The target, a HicA-family addiction module toxin from Massilia, offered a nanobody a chemically mixed surface, on which leucines, a methionine and a proline lay among charged and polar groups of helices and loops. The problem was to cover the nonpolar parts without burying a polar group that had no partner. All structures, and all gains, losses and ties reported here, are computational estimates and were not measured.

Target sequence: MPRRRVDVEKGLLKKGFRRREGDHHYYNYFNTQGKKTAVFTKTSHSHTEISASVISLMAKQCKLSRQTFDMLVDCPLSQQEYETLLILGGHVSPVTPGE

Starting nanobody: QVQLVESGGGLVQAGGSLRLSCAASGFTLDTSLLYWYRQAPGKEREWVAAIWHDDVNTRYADSVKGRFTISRDNAKNTVYLQMNSLKPEDTAVYYCNVLHLDASGIADTYWGQGTQVTVSA

Backbone model:
């Protein structure tokens, strides 16, 4: 099922992703300590909706199934919970307080 | 094969208590995030409680804080929702929801069938 691009983008921005401009809108995940991680996804400049297939690709880039990605975008999956999944999955290093 | 089975629902008078169980098979819960949701007739499904893989970090919806407690027993591969001081507005189908990492580290989501809780005045 396609979704409005702005809704997906707003959801990512609430969950620790930060936008960077290039040939696409890039969204890099920054951990709960503000450190940039290797996890990122992107959206196009030109479309108001994101197709179901593109959302599935974005979800995989975020290390999530499509259904779990929708939980990230829409709640209740919080940034801290998402970060825990990334750490347990081996995609992000554990956060060390005060570093 | 992944399965989640809820149990423990029923009819209870206001002020009463129930304990719901969600038993998992086909995977282990020790690396999973678990949620309870509920859906009252004619309403959208709403989040109730969450427990992290470490059993220490829990979160609750404001409407249930102080009354409901989520816990897990990894040896039994089961999650519990202890519901105390029940009110008629807690009447709903309660669903167990699990986020689990596959072999590639991708988080996937699974739902149980739901268990009915009815709280009479």
């Amino acid at each position: 099922m396609p979704r409005r691009r702005v809704d997906v983008e707003k959801g990512l921005l609430k969950k620790g992703f930060r936008r960077r401009e290039g040939d696409h809108h890039y969204y890099n995940y920054f951990n709960t300590q503000g450190k940039k991680t290797a996890v990122f996804t992107k959206t196009s400049h030109s479309h108001t909706e994101i197709s179901a297939s593109v959302i599935s690709l974005m979800a995989k880039q975020c290390k999530l199934s499509r259904q779990t990605f929708d939980m990230l975008v829409d709640c209740p999956l919080s940034q801290q919970e998402y970060e825990t999944l990334l750490i347990l999955g081996g995609h992000v290093s554990p956060v060390t307080p005060g570093e | 094969q992944v399965q989640l089975v809820e149990s423990g629902g029923g009819l209870v008078q206001a002020g009463g208590s129930l304990r719901l169980s969600c038993a998992a098979s086909g995977f282990t819960l020790d690396t999973s995030l678990l949620y309870w949701y509920r859906q009252a007739p004619g309403k959208e499904r709403e989040w109730v409680a969450a427990i992290w893989h470490d059993d220490v970090n829990t979160r609750y919806a404001d409407s249930v804080k102080g009354r409901f407690t989520i816990s897990r027993d990894n040896a039994k591969n089961t999650v519990y929702l202890q519901m105390n001081s029940l009110k008629p507005e807690d009447t709903a189908v309660y669903y167990c929801n699990v986020l689990h990492l596959d072999a590639s580290g991708i988080a996937d989501t699974y739902w149980g069938q739901g268990t009915q809780v009815t709280v009479s005045a």

Numbering is sequential along each chain. Every target residue named below lies between positions 60 and 91; all other numbers, and all swaps, refer to the nanobody. The starting design was the initial running best.

## Variant 1: position 53

The swap p.His53Tyr scored level with the running best and was not kept. In CDR2, histidine had rested against Thr84 and Leu88 of a target helix. Tyrosine retained only Thr84, which the nanobody's Trp52 now also reached, so contacts seemed merely to be redistributed.

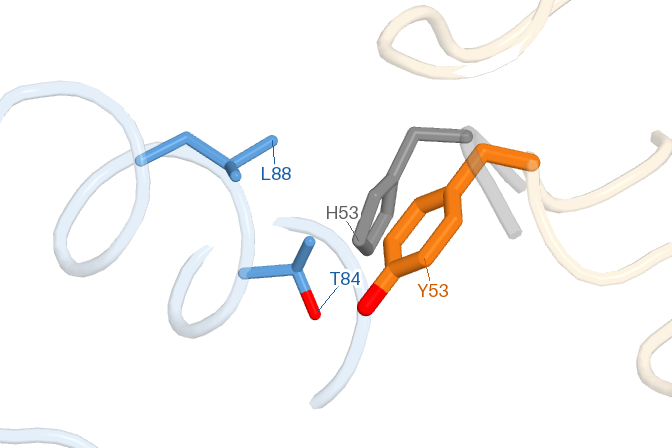
The p.His53Tyr swap beside target Thr84 and Leu88, with the old side chain gray, the new one orange and target residues blue. These views use one predicted model apiece and draw its polar contacts as dashes; the discussion ignores those that don't recur across predictions.

## Variant 2: positions 31, 35, 52 and 59

The combination p.Thr31Ile + p.Tyr35Phe + p.Trp52Thr + p.Arg59Phe was strongly disfavored by the calculation and was discarded. No reliable binding geometry emerged. Tyr35 and Trp52 had hydrogen-bonded to target Glu81, and Arg59 had formed a salt bridge with it. Replacing these donors together plausibly left the carboxylate poorly satisfied, although no single swap could be blamed.

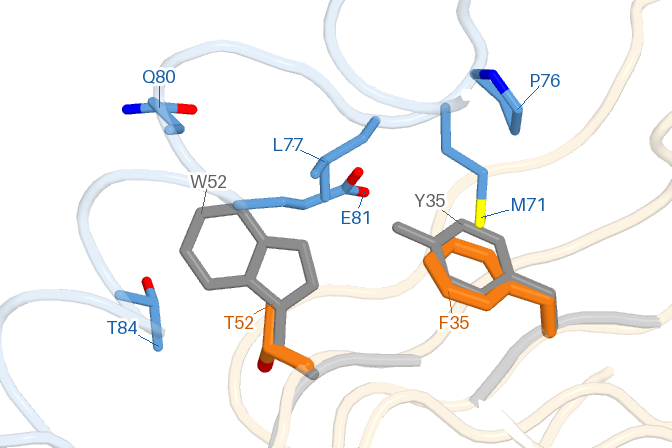
The p.Tyr35Phe and p.Trp52Thr swaps, laid onto the earlier pose, near target Met71, Pro76, Gln80 and Glu81.

## Variant 3: positions 31 and 99

With p.Thr31Val + p.Leu99Tyr, the nanobody was expected to be a weaker binder, and neither swap was retained. Valine, like threonine, only grazed target Leu88. In CDR3, Tyr99 kept leucine's contacts with Thr68 and Met71 and added Leu77 and Leu85. However, the nanobody's Tyr35 lost Met71 and Pro76, and its Trp47 lost Pro76, suggesting that the larger ring disturbed neighboring packing.

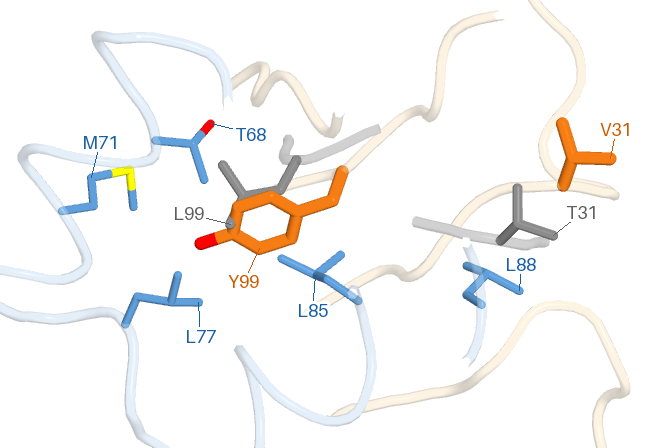
The p.Leu99Tyr and p.Thr31Val swaps with target Thr68, Met71, Leu77, Leu85 and Leu88.

## Variant 4: positions 59 and 109

The pair p.Arg59Thr + p.Thr109Ile scored far below the running best, which stood. The complex could not be modelled with confidence. Arg59 had bonded to both target Glu81 and the Pro76 backbone, a span that short, uncharged threonine could hardly cover. Isoleucine also added bulk where Thr109 had met target Gln67, so the cause remained ambiguous.

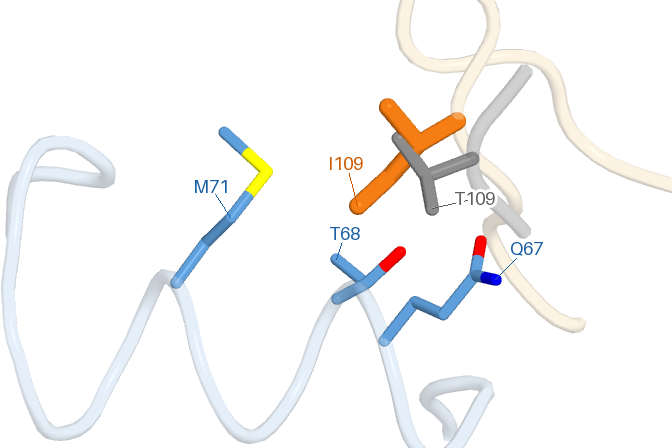
The p.Thr109Ile swap near target Gln67, Thr68 and Met71.

## Variant 5: positions 33, 35, 99 and 107

The set p.Leu33Phe + p.Tyr35Leu + p.Leu99Trp + p.Ala107Leu was expected to hurt severely and was dropped, having yielded no dependable pose. It enlarged three side chains at the interface and removed the Tyr35 hydroxyl from target Glu81. Crowding was one possible explanation, particularly at Ala107, whose backbone had hydrogen-bonded to target Lys63, Ser65 and Thr68.

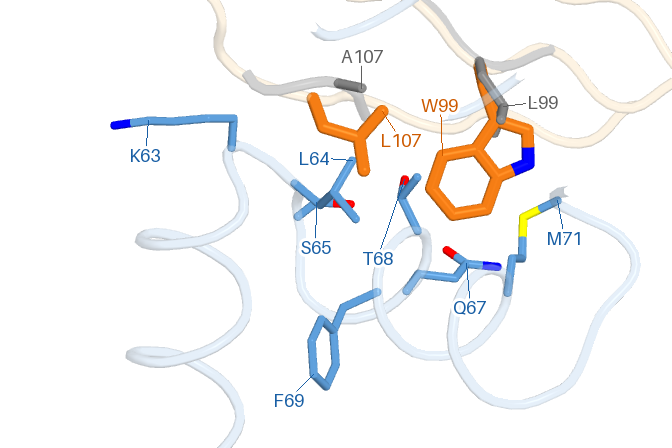
The p.Ala107Leu and p.Leu99Trp swaps, laid onto the earlier pose, near target Lys63, Ser65, Thr68 and Met71.

## Variant 6: position 31

The calculation favored p.Thr31Arg, which became the running best. Threonine in CDR1 had scarcely reached target Leu88, whereas arginine hydrogen-bonded to its backbone. Carbonyls near a helix end often lack partners, so a long donor probably suited this spot. Elsewhere, the nanobody's Trp52 took over the target Thr84 contact from His53, and its Thr109 gained a hydrogen bond to Thr68.

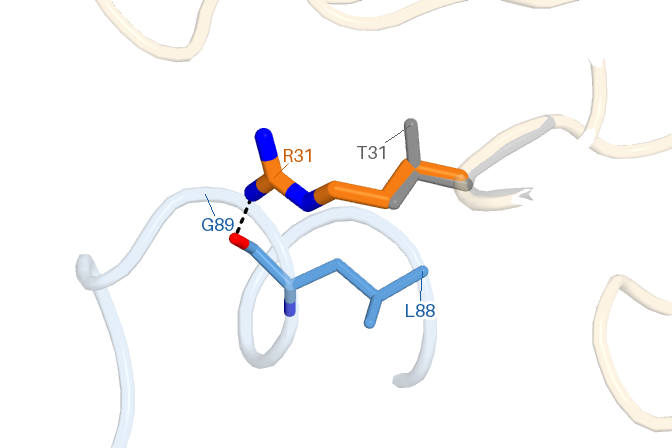
The p.Thr31Arg swap beside target Leu88 and Gly89.

## Variant 7: positions 32, 100, 108 and 109

Together, p.Ser32Ala + p.His100Lys + p.Asp108Asn + p.Thr109Ala scored above the running best, and all were carried forward. Positions 32 and 100 made no persistent target contact before or after. Asn108 gave up aspartate's hydrogen bond to target Ser65, while Ala109 stayed against Gln67 and bonded to Thr68 through its backbone. The nanobody's Arg31 gained packing against Leu88, but the contacts did not clearly explain the improvement.

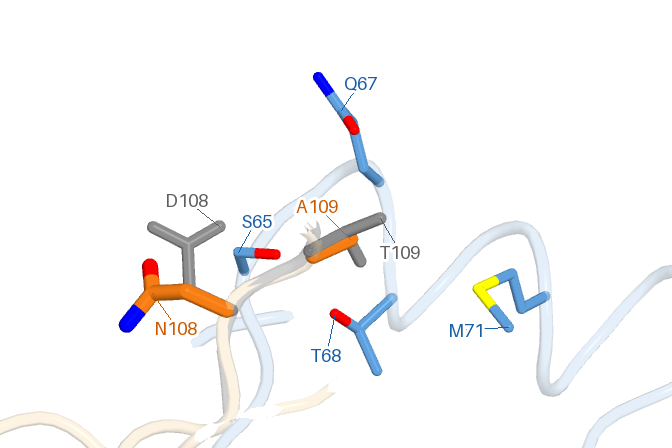
The p.Thr109Ala and p.Asp108Asn swaps with target Ser65, Gln67 and Thr68.

## Variant 8: position 33

Carrying p.Leu33Val, the nanobody was expected to be a much weaker binder, so leucine stayed. This CDR1 residue had lain against both Glu81 and Leu85, a turn apart on a target helix. Valine, a carbon shorter and branched nearer the backbone, touched only Leu85, suggesting that it filled the space poorly.

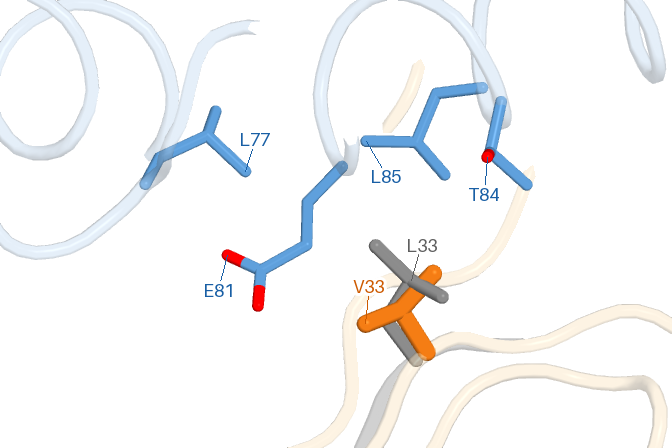
The p.Leu33Val swap with target Leu77, Glu81, Thr84 and Leu85.

## Variant 9: positions 35 and 99

The calculation heavily disfavored p.Tyr35Ser + p.Leu99Phe, and the pair was set aside. Ser35 still hydrogen-bonded to target Glu81 but lost the ring's packing against it and Pro76. Phe99 added target Leu77 to its contacts, while the nanobody's Arg31 lost its hold on Leu88 and Trp52 its bond to Glu81. A hydroxyl at 35 was apparently insufficient, at least beside a larger residue at 99.

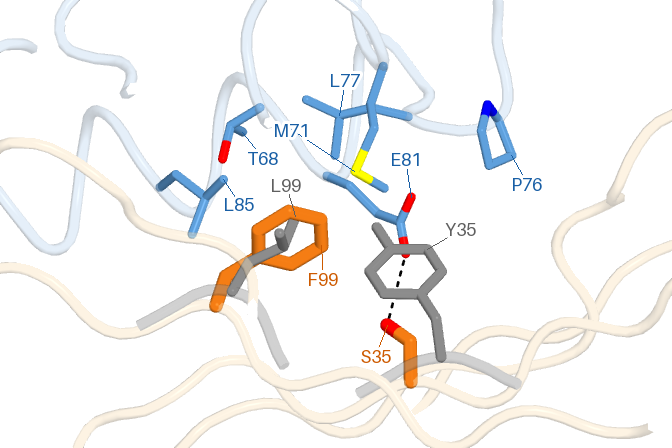
The p.Leu99Phe and p.Tyr35Ser swaps with target Met71, Pro76, Leu77 and Glu81.

## Variant 10: positions 59 and 104

The swaps p.Arg59Gly + p.Ser104Asn were expected to hurt greatly and were not adopted. The model found no convincing placement. Ser104 had only brushed target His91, whereas glycine at 59 could supply neither the Glu81 salt bridge nor the side-chain bond to the Pro76 backbone. Losing arginine was therefore the likelier cause.

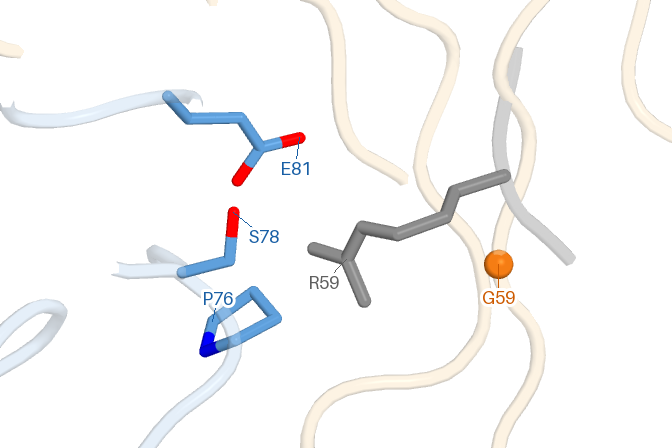
The p.Arg59Gly swap near target Pro76, Ser78 and Glu81.

## Variant 11: position 108

The reversion p.Asn108Asp made no appreciable difference to the calculation, and asparagine remained. Aspartate recovered its hydrogen bond and packing with target Ser65, while the nanobody's Arg31 and Tyr35 lost packing against Leu88 and Pro76, respectively. The gain in variant 7 thus probably arose among its other swaps.

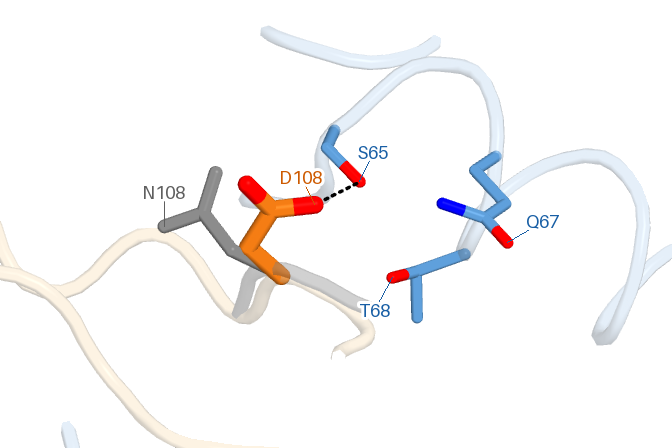
The p.Asn108Asp swap beside target Ser65, Gln67 and Thr68.

## Variant 12: positions 31, 59, 107 and 108

The combination p.Arg31Glu + p.Arg59Asn + p.Ala107Gln + p.Asn108Ser scored far below the running best and was abandoned, with no credible pose to inspect. Glutamate could not replace Arg31 as a donor to the target's Leu88 backbone, Asn59 could not form a salt bridge, and Gln107 added bulk where CDR3 approached the target closely. Any of these might have contributed.

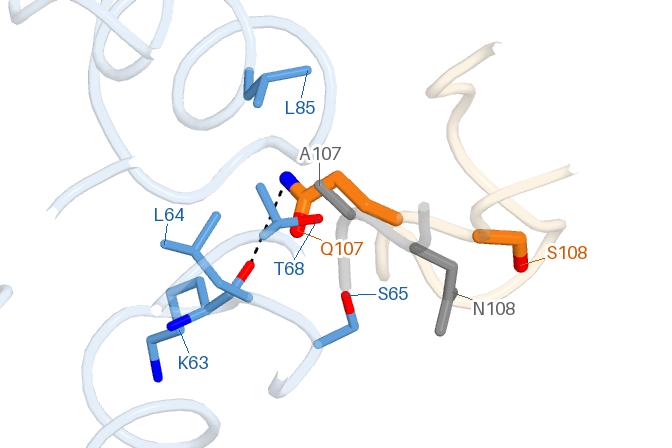
The p.Ala107Gln and p.Asn108Ser swaps near target Lys63, Ser65, Thr68 and Leu85.

## Variant 13: positions 52 and 101

With p.Trp52Tyr + p.Leu101Pro, the nanobody was expected to be a stronger binder, and it became the running best. Tyr52 preserved tryptophan's packing against target Gln80 and Glu81 and its bond to Glu81, adding another to Ser78, as suits a hydroxyl that can both donate and accept. Pro101 kept leucine's contacts with target Leu88 and Gly89 and may have stiffened CDR3. The nanobody's His53 regained Thr84, while Tyr35 lost Pro76. Credit could not be divided between the swaps.

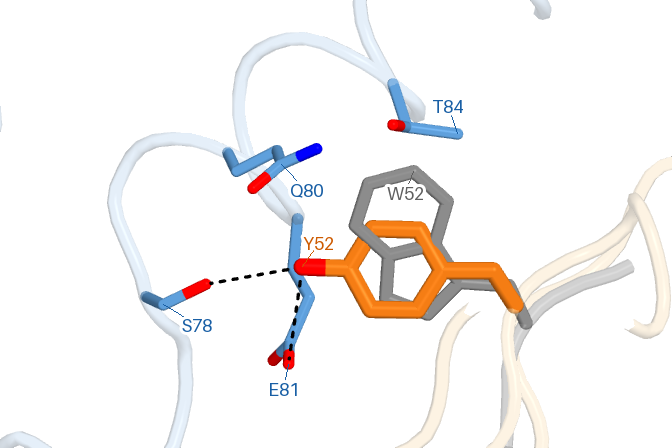
The p.Trp52Tyr swap with target Ser78, Gln80, Glu81 and Thr84.

## Variant 14: position 33

The swap p.Leu33His was strongly disfavored by the calculation and was not kept. Histidine retained leucine's packing against target Glu81 and Leu85, added Thr84 and hydrogen-bonded to the Glu81 backbone, but the nanobody's Tyr35 lost its packing against Glu81. Burying a polar ring may have cost more than the new contacts repaid. Given the valine result, leucine's shape and nonpolar character both seemed to matter.

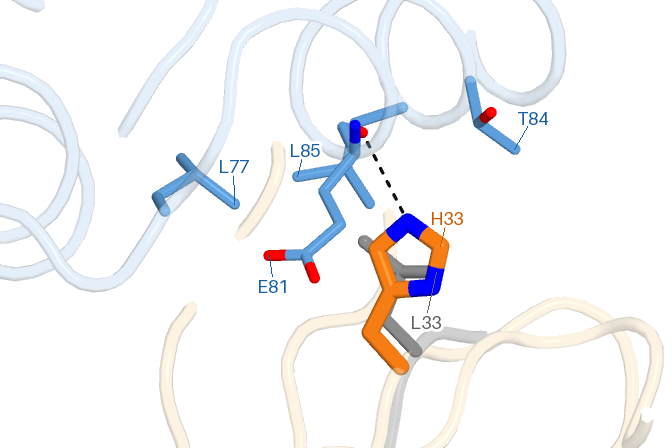
The p.Leu33His swap with target Leu77, Glu81, Thr84 and Leu85.

## Variant 15: positions 32, 33, 101 and 107

The set p.Ala32Trp + p.Leu33Val + p.Pro101Gln + p.Ala107Met scored far below the running best and was discarded. Trp32 only skimmed the target. Gln101 exchanged packing on target Leu88 for hydrogen bonds to the Gly89 backbone and His91, and Met107 kept its backbone bonds while reaching Leu64. Valine at 33 had already been costly alone, although here it still touched Glu81 and Leu85. The contacts left so large a loss unexplained.

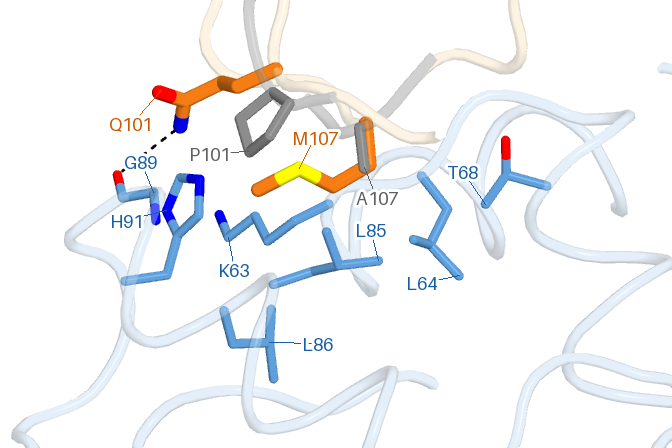
The p.Ala107Met and p.Pro101Gln swaps with target Leu64, Leu85, Gly89 and His91.

## Variant 16: position 104

The swap p.Ser104Val was expected neither to help nor to hurt, and serine was retained. Both residues made only glancing contact with target His91, so polarity at this CDR3 position seemed to count for little.

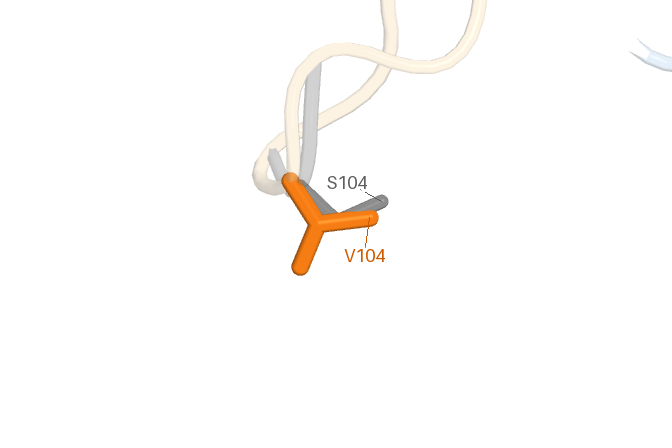
The p.Ser104Val swap, with no target residue near enough to draw.

## Variant 17: position 28

The calculation was indifferent to p.Thr28Ala, and the running best stood. Neither side chain at this CDR1 position made lasting contact with the target, consistent with the neutral result.

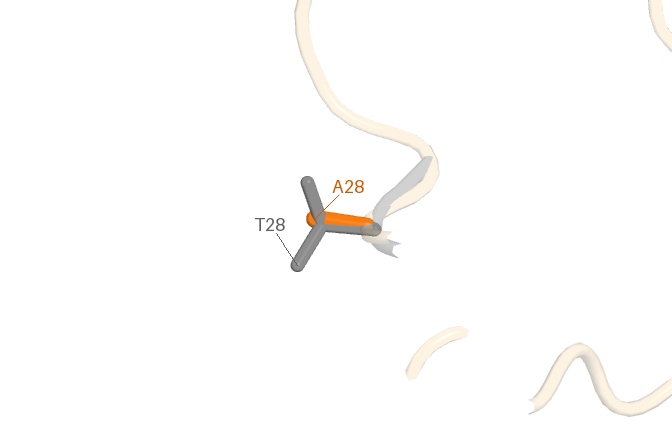
The p.Thr28Ala swap, with no target residue close enough to show.

## The resulting design

The overall best was variant 13, which carried p.Thr31Arg + p.Ser32Ala + p.Trp52Tyr + p.His100Lys + p.Leu101Pro + p.Asp108Asn + p.Thr109Ala. It scored far above the starting nanobody, and its interface was predicted with confidence.

Final nanobody: QVQLVESGGGLVQAGGSLRLSCAASGFTLDRALLYWYRQAPGKEREWVAAIYHDDVNTRYADSVKGRFTISRDNAKNTVYLQMNSLKPEDTAVYYCNVLKPDASGIANAYWGQGTQVTVSA

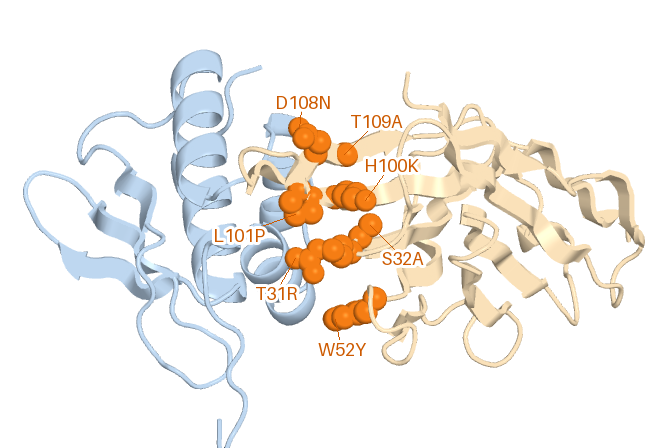
The final complex, with the target pale blue, the nanobody pale orange and side chains that differ from the start as orange spheres.

The predictions favored surrounding target Glu81 with donors from the nanobody: Tyr35, Tyr52, which also reached Ser78, and the positively charged Arg59, which also bonded to the Pro76 backbone. Every variant lacking Tyr35 or Arg59 scored far lower, although neither was replaced alone. The clearest single-residue preferences were leucine at 33, against target Glu81 and Leu85, and arginine at 31, reaching the Leu88 backbone.

In CDR3, the favored design placed Leu99 against target Thr68, Met71 and Leu85, and Pro101 against Leu88 and Gly89. Ile106 covered target Lys63 and Leu64, and the small Ala107 bonded through its backbone to Lys63, Ser65 and Thr68. Nanobody positions 28, 53, 104 and 108 tolerated the single swaps tested. The predictions argued against shorter or polar residues at 33 and against stripping donors from Glu81. They also cautioned against aromatics at 99 and larger side chains at 107, though these appeared only in combinations, and they showed that added contacts did not by themselves raise predicted affinity.